# Mutating a helical minibinder against a Patescibacteria nucleotidyltransferase

The surface to picture is a helical face of a nucleotidyltransferase from the Patescibacteria group, where aromatic and aliphatic side chains lie among charged and polar ones. A 70-residue minibinder covered it with two of its three helices.

The target sequence: MSKLEALFQQFQKAVARLKDVLEQEKNEYIRDSAIQRFEFTFDLSWKLIKTFLEENRGVICASPKGCFREAYAQSVLDYDEGWIEMTDTRNKTAHIYREELADEIYSKLSVYLNLFNELIEKLEKLSEN

The starting binder: SGDAERRLARIHRRIKPVLVVLRAATQAGDFDTVFQLDDLLTELLKGDLTSAEIASIERRHAAIARAFYQ

This is the structural model for those sequences.
Amino acid sequence: MSKLEALFQQFQKAVARLKDVLEQEKNEYIRDSAIQRFEFTFDLSWKLIKTFLEENRGVICASPKGCFREAYAQSVLDYDEGWIEMTDTRNKTAHIYREELADEIYSKLSVYLNLFNELIEKLEKLSEN
Amino acid sequence: SGDAERRLARIHRRIKPVLVVLRAATQAGDFDTVFQLDDLLTELLKGDLTSAEIASIERRHAAIARAFYQ
Repeated sequence: MSKLEALFQQFQKAVARLKDVLEQEKNEYIRDSAIQRFEFTFDLSWKLIKTFLEENRGVICASPKGCFREAYAQSVLDYDEGWIEMTDTRNKTAHIYREELADEIYSKLSVYLNLFNELIEKLEKLSEN
Repeated sequence: SGDAERRLARIHRRIKPVLVVLRAATQAGDFDTVFQLDDLLTELLKGDLTSAEIASIERRHAAIARAFYQ
């Protein structure tokens, strides 16, 4: 199994785990677990993109925002400012110092889940060719 | 009620350490460990667990617990 195939399988699994927790009735544990699942799902998303671009486009990116911008330039992602917003949100998860911030982040996760699903769909179509 | 609050506190005490280590594994980029920890988290999120059920869950995930302490 290639590095790219392994990352893609991990990303799909992470997205499914995030979807599952977001379907549960909210409480403090569900919220905090969903944020953690978002953290590793996000980290997998840009690492997957980085590996795809290196192997299939010969292009190197070294940061989440850089990888999302390059993915758009290479038609691996459709334009959506949500990818840049997600990066800012991911950075905030390292320093959640109050419950209101955790609730704010949690409230955004369903929209972010949609973007992760769009990435899966795009990569599936690209691999079919 | 106080009973419900005590039950939630017991479950929370078991979930919090898992979330701490899960974040560390995520930061390290060790996604195999991340998914093993998330499997444990999934079991604990079932809620309304007795102490015996928590112990059983943690025994079934002993490999990941051992990785914490090494």

Binder helix 1 ran from target Y29 past Q36 to E39, while helix 2 lay across target F40 and L44 and met R17 and R37. At each step, a mutation was compared with the parent sequence, meaning the best design up to that point. Nobody measured binding here; every structure and outcome came from computational prediction.

## F31->W

We began on binder helix 2, where F31->W left predicted binding about the same. The phenylalanine had rested against target D43, L44 and K47. Tryptophan kept D43 and L44 but traded K47 for Q10, suggesting room for a larger ring. The parent sequence stayed.

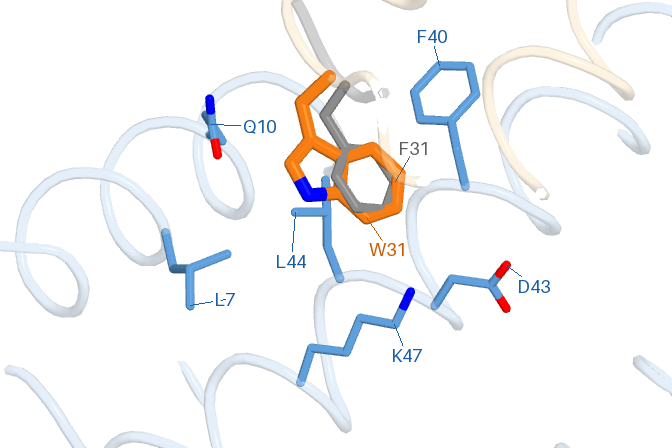
F31->W near target Q10, D43, L44 and K47, with the old side chain gray, the new one orange and target residues blue. In every panel, a dashed line is a polar contact in that particular model; the text goes by what most predictions agree on, which may be fewer bonds.

## V34->I

A turn along the same helix, V34->I ranked level with the parent sequence and was set aside. Valine and isoleucine both leaned on target F40, so the extra carbon apparently added little to an existing hydrophobic contact.

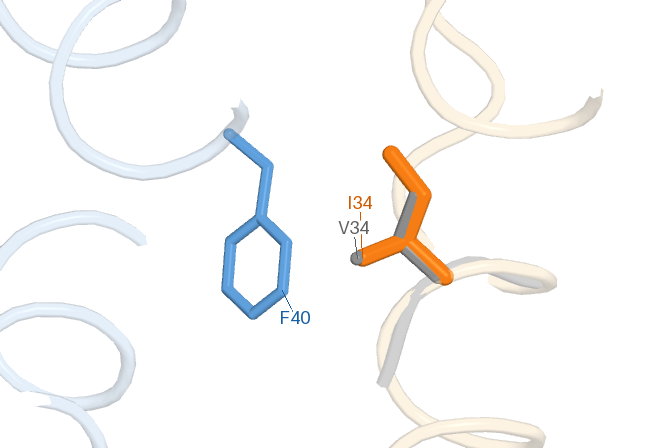
V34->I beside target F40.

## D38->F

D38->F, in the middle of helix 2, was predicted to diminish binding sharply and was dropped. Aspartate had formed salt bridges with target R17 and R37 while touching F40. Phenylalanine lay against the same residues and made a backbone hydrogen bond to R37, but the salt bridges were gone. The likely lesson is that these arginines favor a compact, negatively charged partner over a greasy ring.

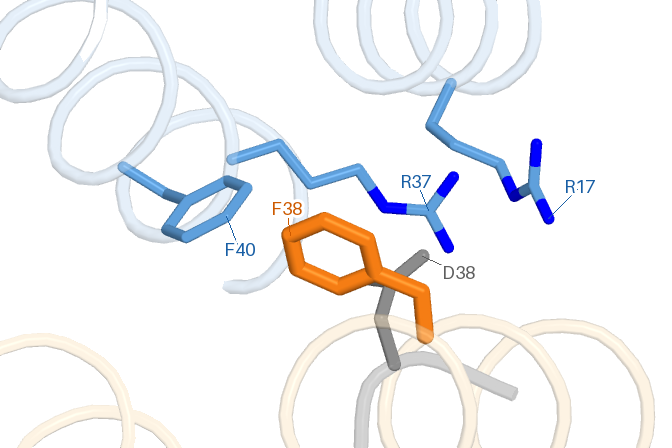
D38->F among target R17, R37 and F40.

## I11->G

On helix 1, I11->G brought neither a predicted gain nor a loss. Neither residue had a lasting contact with the target. Backbone hydrogen bonds from binder L19 and R23 to target Q36 disappeared, as they had with F31->W and V34->I, so they seemed dispensable. The parent sequence kept its isoleucine.

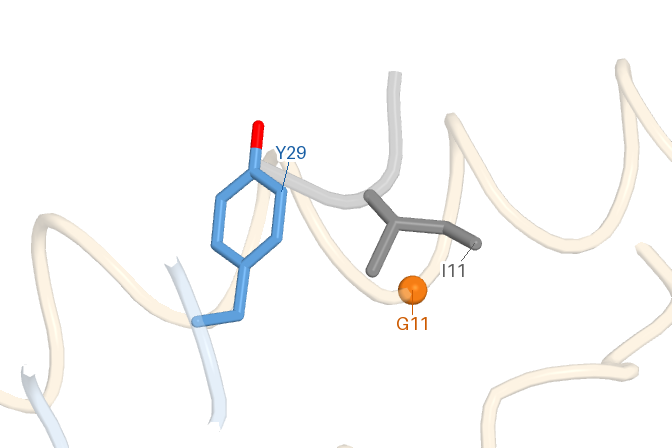
I11->G, with target Y29 drawn.

## T42->A

The ranking hardly moved with T42->A, on helix 2. Threonine had hydrogen-bonded to target R37, which alanine only grazed. Meanwhile binder F35 picked up contact with target R17 and lost L44. The hydroxyl appeared optional, though removing it earned nothing and threonine stayed.

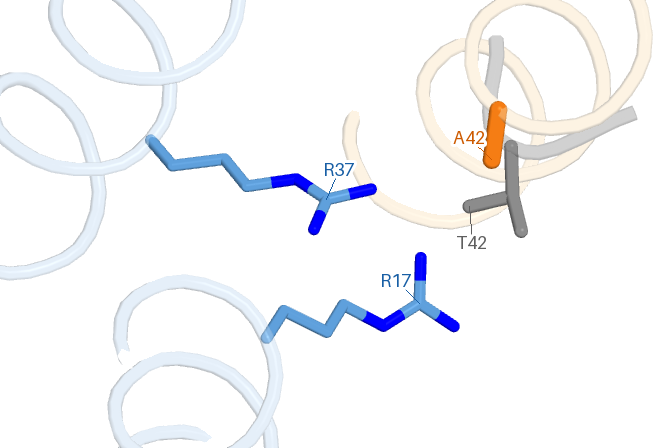
T42->A near target R17 and R37.

## I15->T

Back on helix 1, I15->T had no clear effect on predicted binding and was not kept. Isoleucine had sat against the ring of target Y29, while the smaller, more polar threonine made no sustained contact. Other binder residues had also reached Y29 in the parent sequence, which may explain the tolerance.

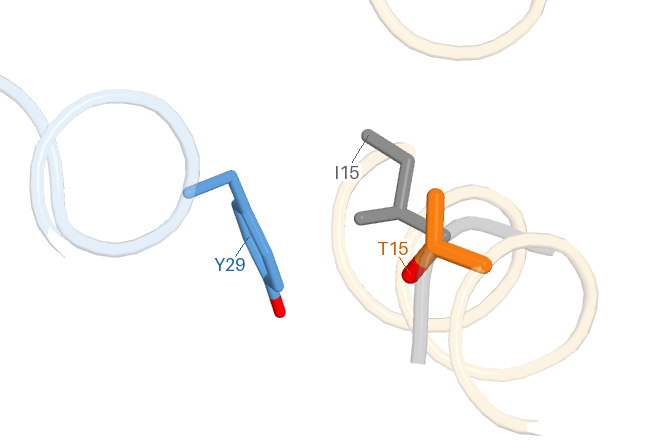
I15->T beside target Y29.

## D32->E

D32->E, early in binder helix 2, ranked alongside the parent sequence. Aspartate had made a hydrogen bond to target Q10, and the longer glutamate merely brushed it. That bond at the edge of the interface seemed to count for little, and the parent sequence stood.

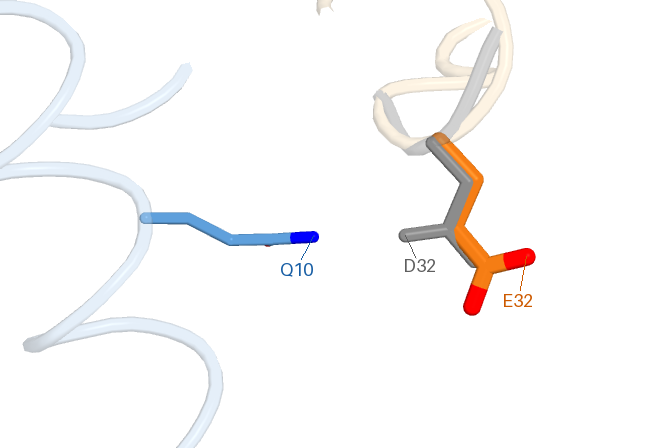
Binder D32->E near target Q10.

## L45->Y

A plain predicted loss followed L45->Y, at the far end of helix 2. Leucine had nestled against target Y29 and S33. Tyrosine kept both and added a hydrogen bond to S33, while binder L19 slipped away from target D32. The contacts did not settle the cause, but a larger side chain with a polar tip may have fitted less well. Leucine stayed.

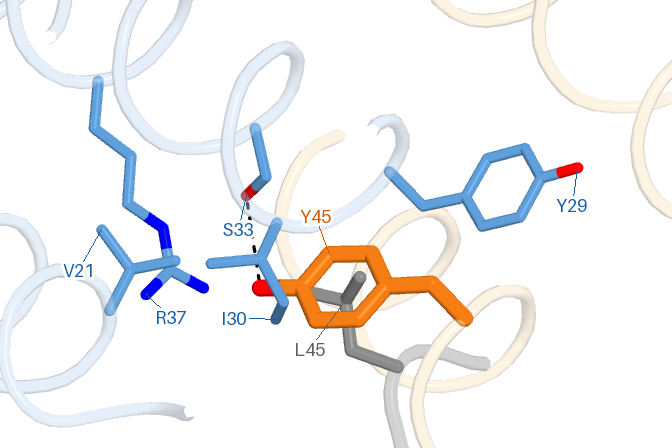
L45->Y among target Y29, I30, S33 and R37.

## A52->E

A52->E left the prediction essentially unchanged and was not adopted. The position lay on helix 3, where neither alanine nor glutamate engaged the target, so the added charge had no partner across the interface.

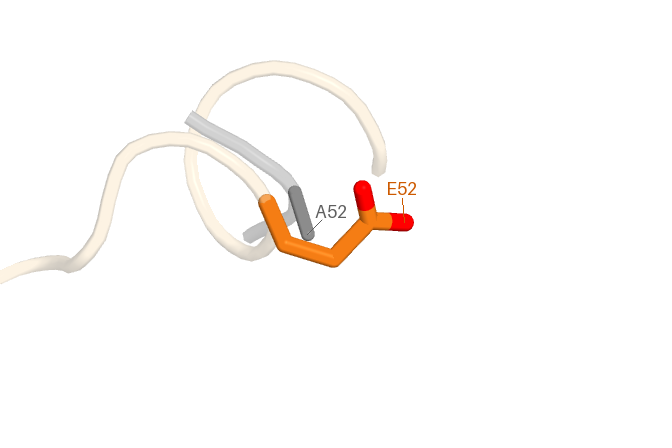
A52->E, with no target residue close enough to draw.

## L22->F

With L22->F, on helix 1, the design ranked far lower and was discarded. Leucine had packed against target F40. Phenylalanine touched both F40 and Q36, while binder L19 lost target D32 and its backbone bond to Q36. Those losses had also accompanied the harmless I15->T, so they were a poor explanation. More plausibly, the rigid ring was too bulky for the space beside F40.

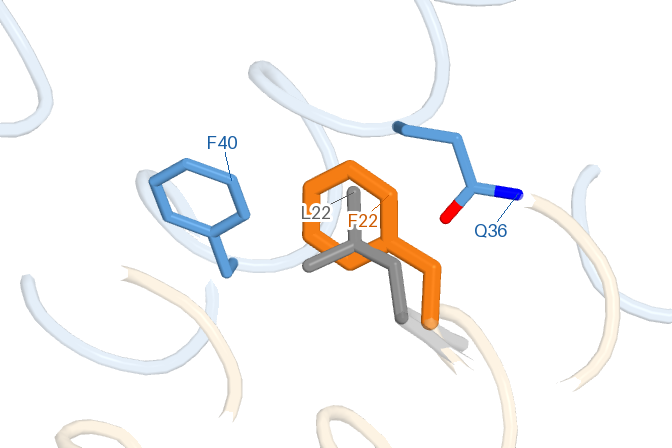
L22->F against target Q36 and F40.

## P17->K

P17->K, within binder helix 1, was predicted to boost binding plainly. Neither proline nor lysine held a contact with the target, but nearby binder H12 gained a hydrogen bond to target Y29, and binder K16 came to rest on that ring. Proline lacks the backbone amide hydrogen that a helix uses, so replacing it may have let this stretch settle against the target. This became the new parent sequence.

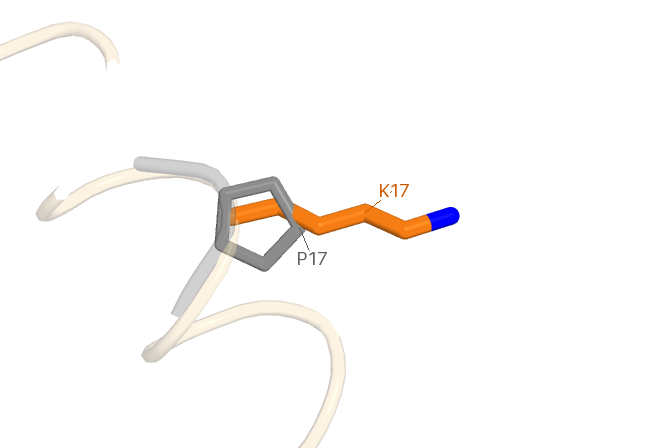
Binder P17->K, with no target residue near enough to show.

## L45->R

L45->R ranked clearly lower than the new parent sequence and was dropped. In that parent, leucine on helix 2 touched target Y29. Arginine lay against S33 instead, and binder K16 also lost Y29. Taken with the tyrosine result, this suggested that the position preferred a moderately sized hydrophobic side chain to a longer one with a polar or charged end.

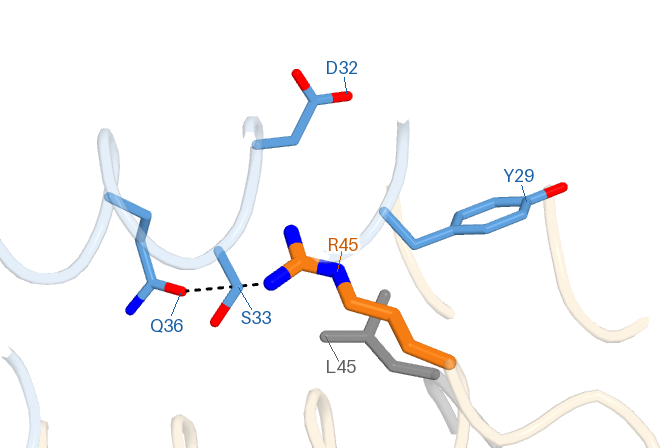
L45->R near target Y29, D32, S33 and Q36, with the old binder laid onto the new pose.

## F31->Y

Predicted binding held steady with F31->Y, on helix 2. Phenylalanine had covered target D43, L44 and K47, whereas tyrosine retained L44 and hydrogen-bonded to K47. Binder F35 lost its own contact with L44. All three aromatics thus seemed about equally suitable at position 31, and phenylalanine remained.

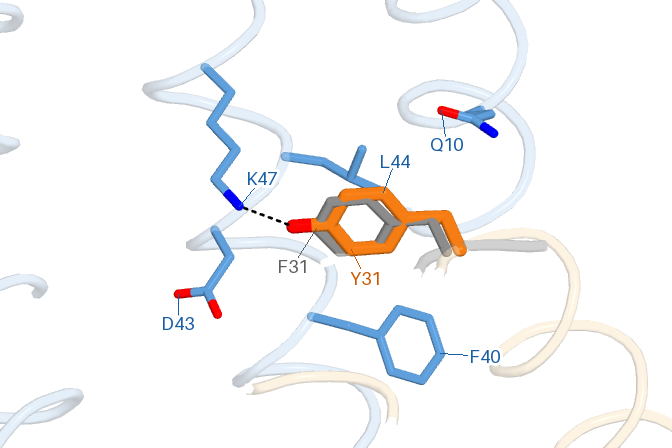
F31->Y near target D43, L44 and K47.

## I15->Y

I15->Y produced a large predicted loss and was not carried forward. Like isoleucine, the tyrosine on helix 1 packed against target Y29, and it added a hydrogen bond to that residue's backbone. However, binder K16 lost Y29, and binder L19 lost target D32 and its backbone bond to Q36. Since the smaller threonine had been tolerated, excess bulk nudging the helix out of place was a reasonable inference.

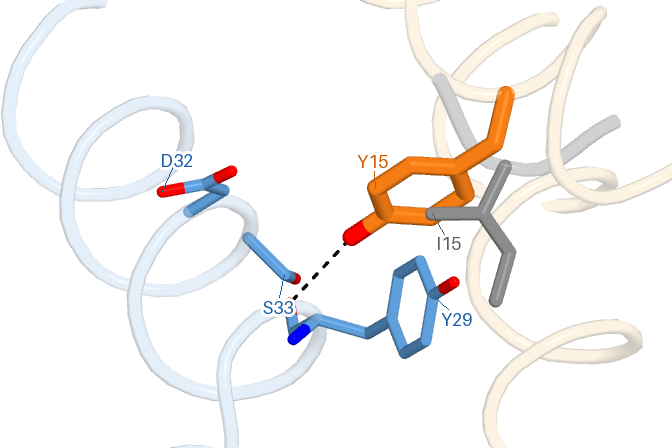
I15->Y beside target Y29, D32 and S33.

## A67->S

A67->S, near the end of helix 3, gave a plain predicted gain and became the parent sequence, with P17->K retained. Neither alanine nor serine made a steady contact with the target. Elsewhere, backbone bonds from binder L19 and R23 to target Q36 gave way, along with R23's packing there, and R23 formed a different hydrogen bond to Q36. Any effect was presumably indirect, and these contacts did not really explain it.

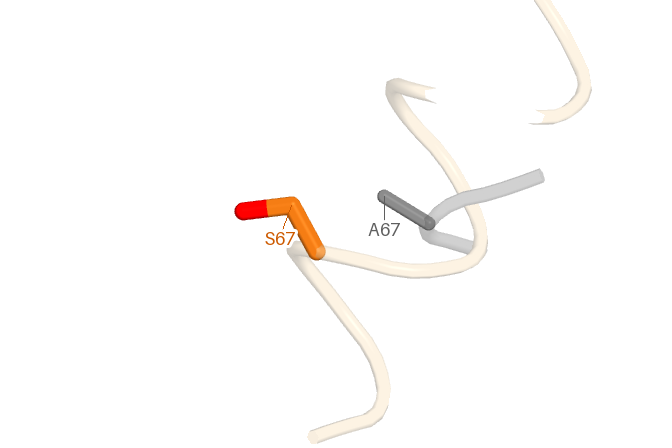
A67->S, with no target residue within drawing distance.

## R23->E

Reversing a charge on helix 1 with R23->E made no appreciable difference to the ranking. Arginine had formed a salt bridge with target E39 and hydrogen bonds to Q36 and the backbone of T93. Glutamate kept only the bond to Q36 and placed its negative charge near E39. The salt bridge apparently mattered less than it looked, though arginine stayed.

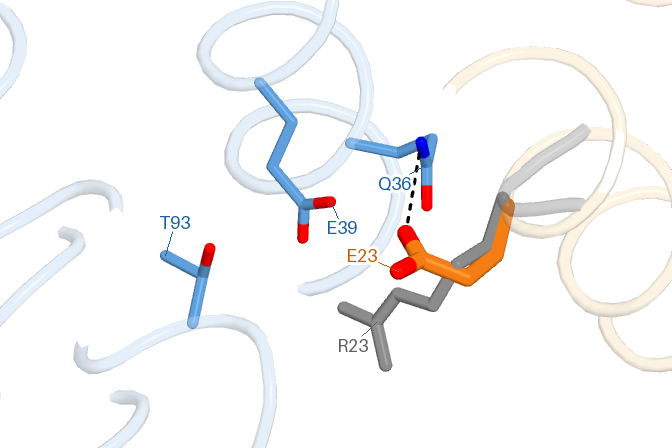
R23->E near target Q36, E39 and T93.

## T42->S

T42->S was neutral for predicted binding, leaving the parent sequence in place. On helix 2, serine preserved threonine's hydrogen bond to target R37. Together with the alanine result, this suggested that a small side chain sufficed, with or without a hydroxyl.

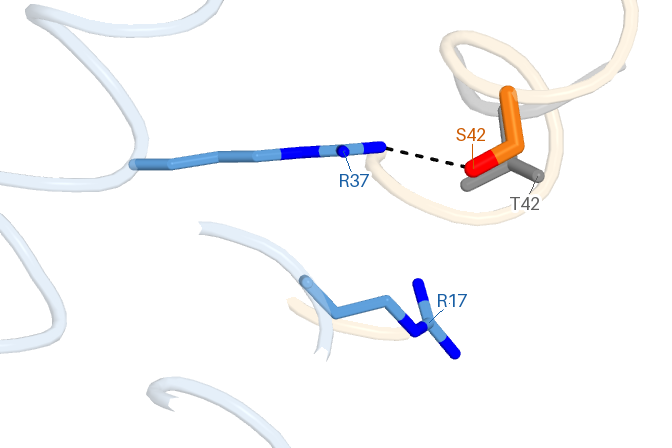
T42->S near target R17 and R37.

## R23->Y

The design carrying R23->Y ranked about even with the parent sequence and was not kept. Arginine's polar links from helix 1 to target Q36, E39 and T93 were replaced by a ring lying against E39. Binder Q27 gained a hydrogen bond to target R90, which may have offered some compensation.

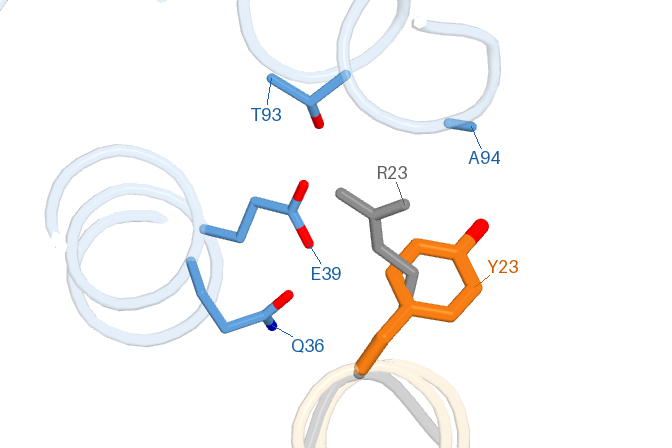
R23->Y near target Q36, E39, T93 and A94.

## R23->Q

R23->Q left predicted binding where it was, so arginine remained. Glutamine rested against target Q36 and hydrogen-bonded to E39, giving up the salt bridge and the link to T93. With acidic, aromatic and neutral polar replacements all tolerated, this helix 1 position appeared to have no strong chemical preference.

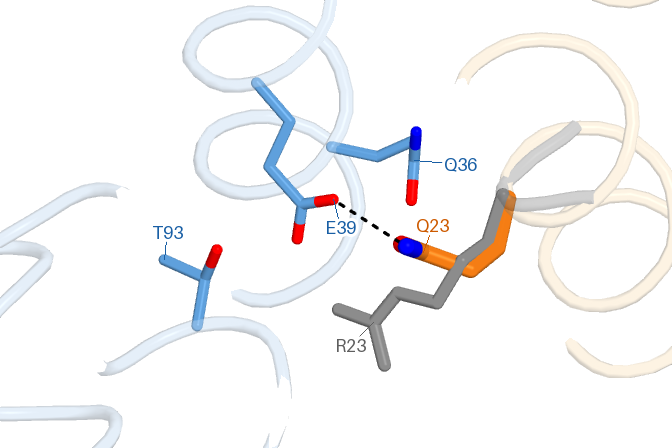
R23->Q near target Q36, E39 and T93.

## The resulting design

The best design overall carried P17->K/A67->S. It ranked far higher than the start, and its interface was predicted with confidence, although neither mutated residue held a contact with the target.

Its sequence: SGDAERRLARIHRRIKKVLVVLRAATQAGDFDTVFQLDDLLTELLKGDLTSAEIASIERRHAAIARSFYQ

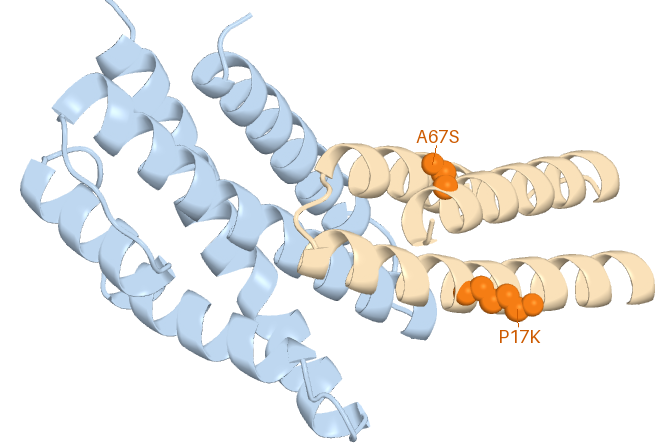
The final complex, with the target pale blue, the binder pale orange and the side chains changed from the start as orange spheres.

## What this target wants from a binder

The predictions favored a hydrophobic patch over target F40 and L44, supplied by binder L22, T26, F31, V34 and F35. Position 31 accepted any of the aromatics tried, and position 34 took valine or isoleucine, but position 22 did far better with leucine than phenylalanine. Beside that patch, the favored partner for target R17 and R37 was aspartate at binder position 38. Binder D39 also paired with R17, though it was never varied.

Around target Y29, I30 and S33, the modelled interface rested on binder H12, I15, K16, L19, L41 and L45, with K16 also forming a salt bridge to target E28. Here the predictions favored a modest side chain at position 15, leucine at 45, and lysine over proline at 17, probably for the sake of the helix. Serine at 67 was preferred for unclear reasons, while the polar contacts at binder positions 23, 32 and 42 could be given up at little predicted cost.

The changes to avoid, by these predictions, were large rings at binder positions 15, 22 and 38, and tyrosine or arginine at 45. At positions 15 and 45, even a new hydrogen bond did not make the bulkier side chain worthwhile.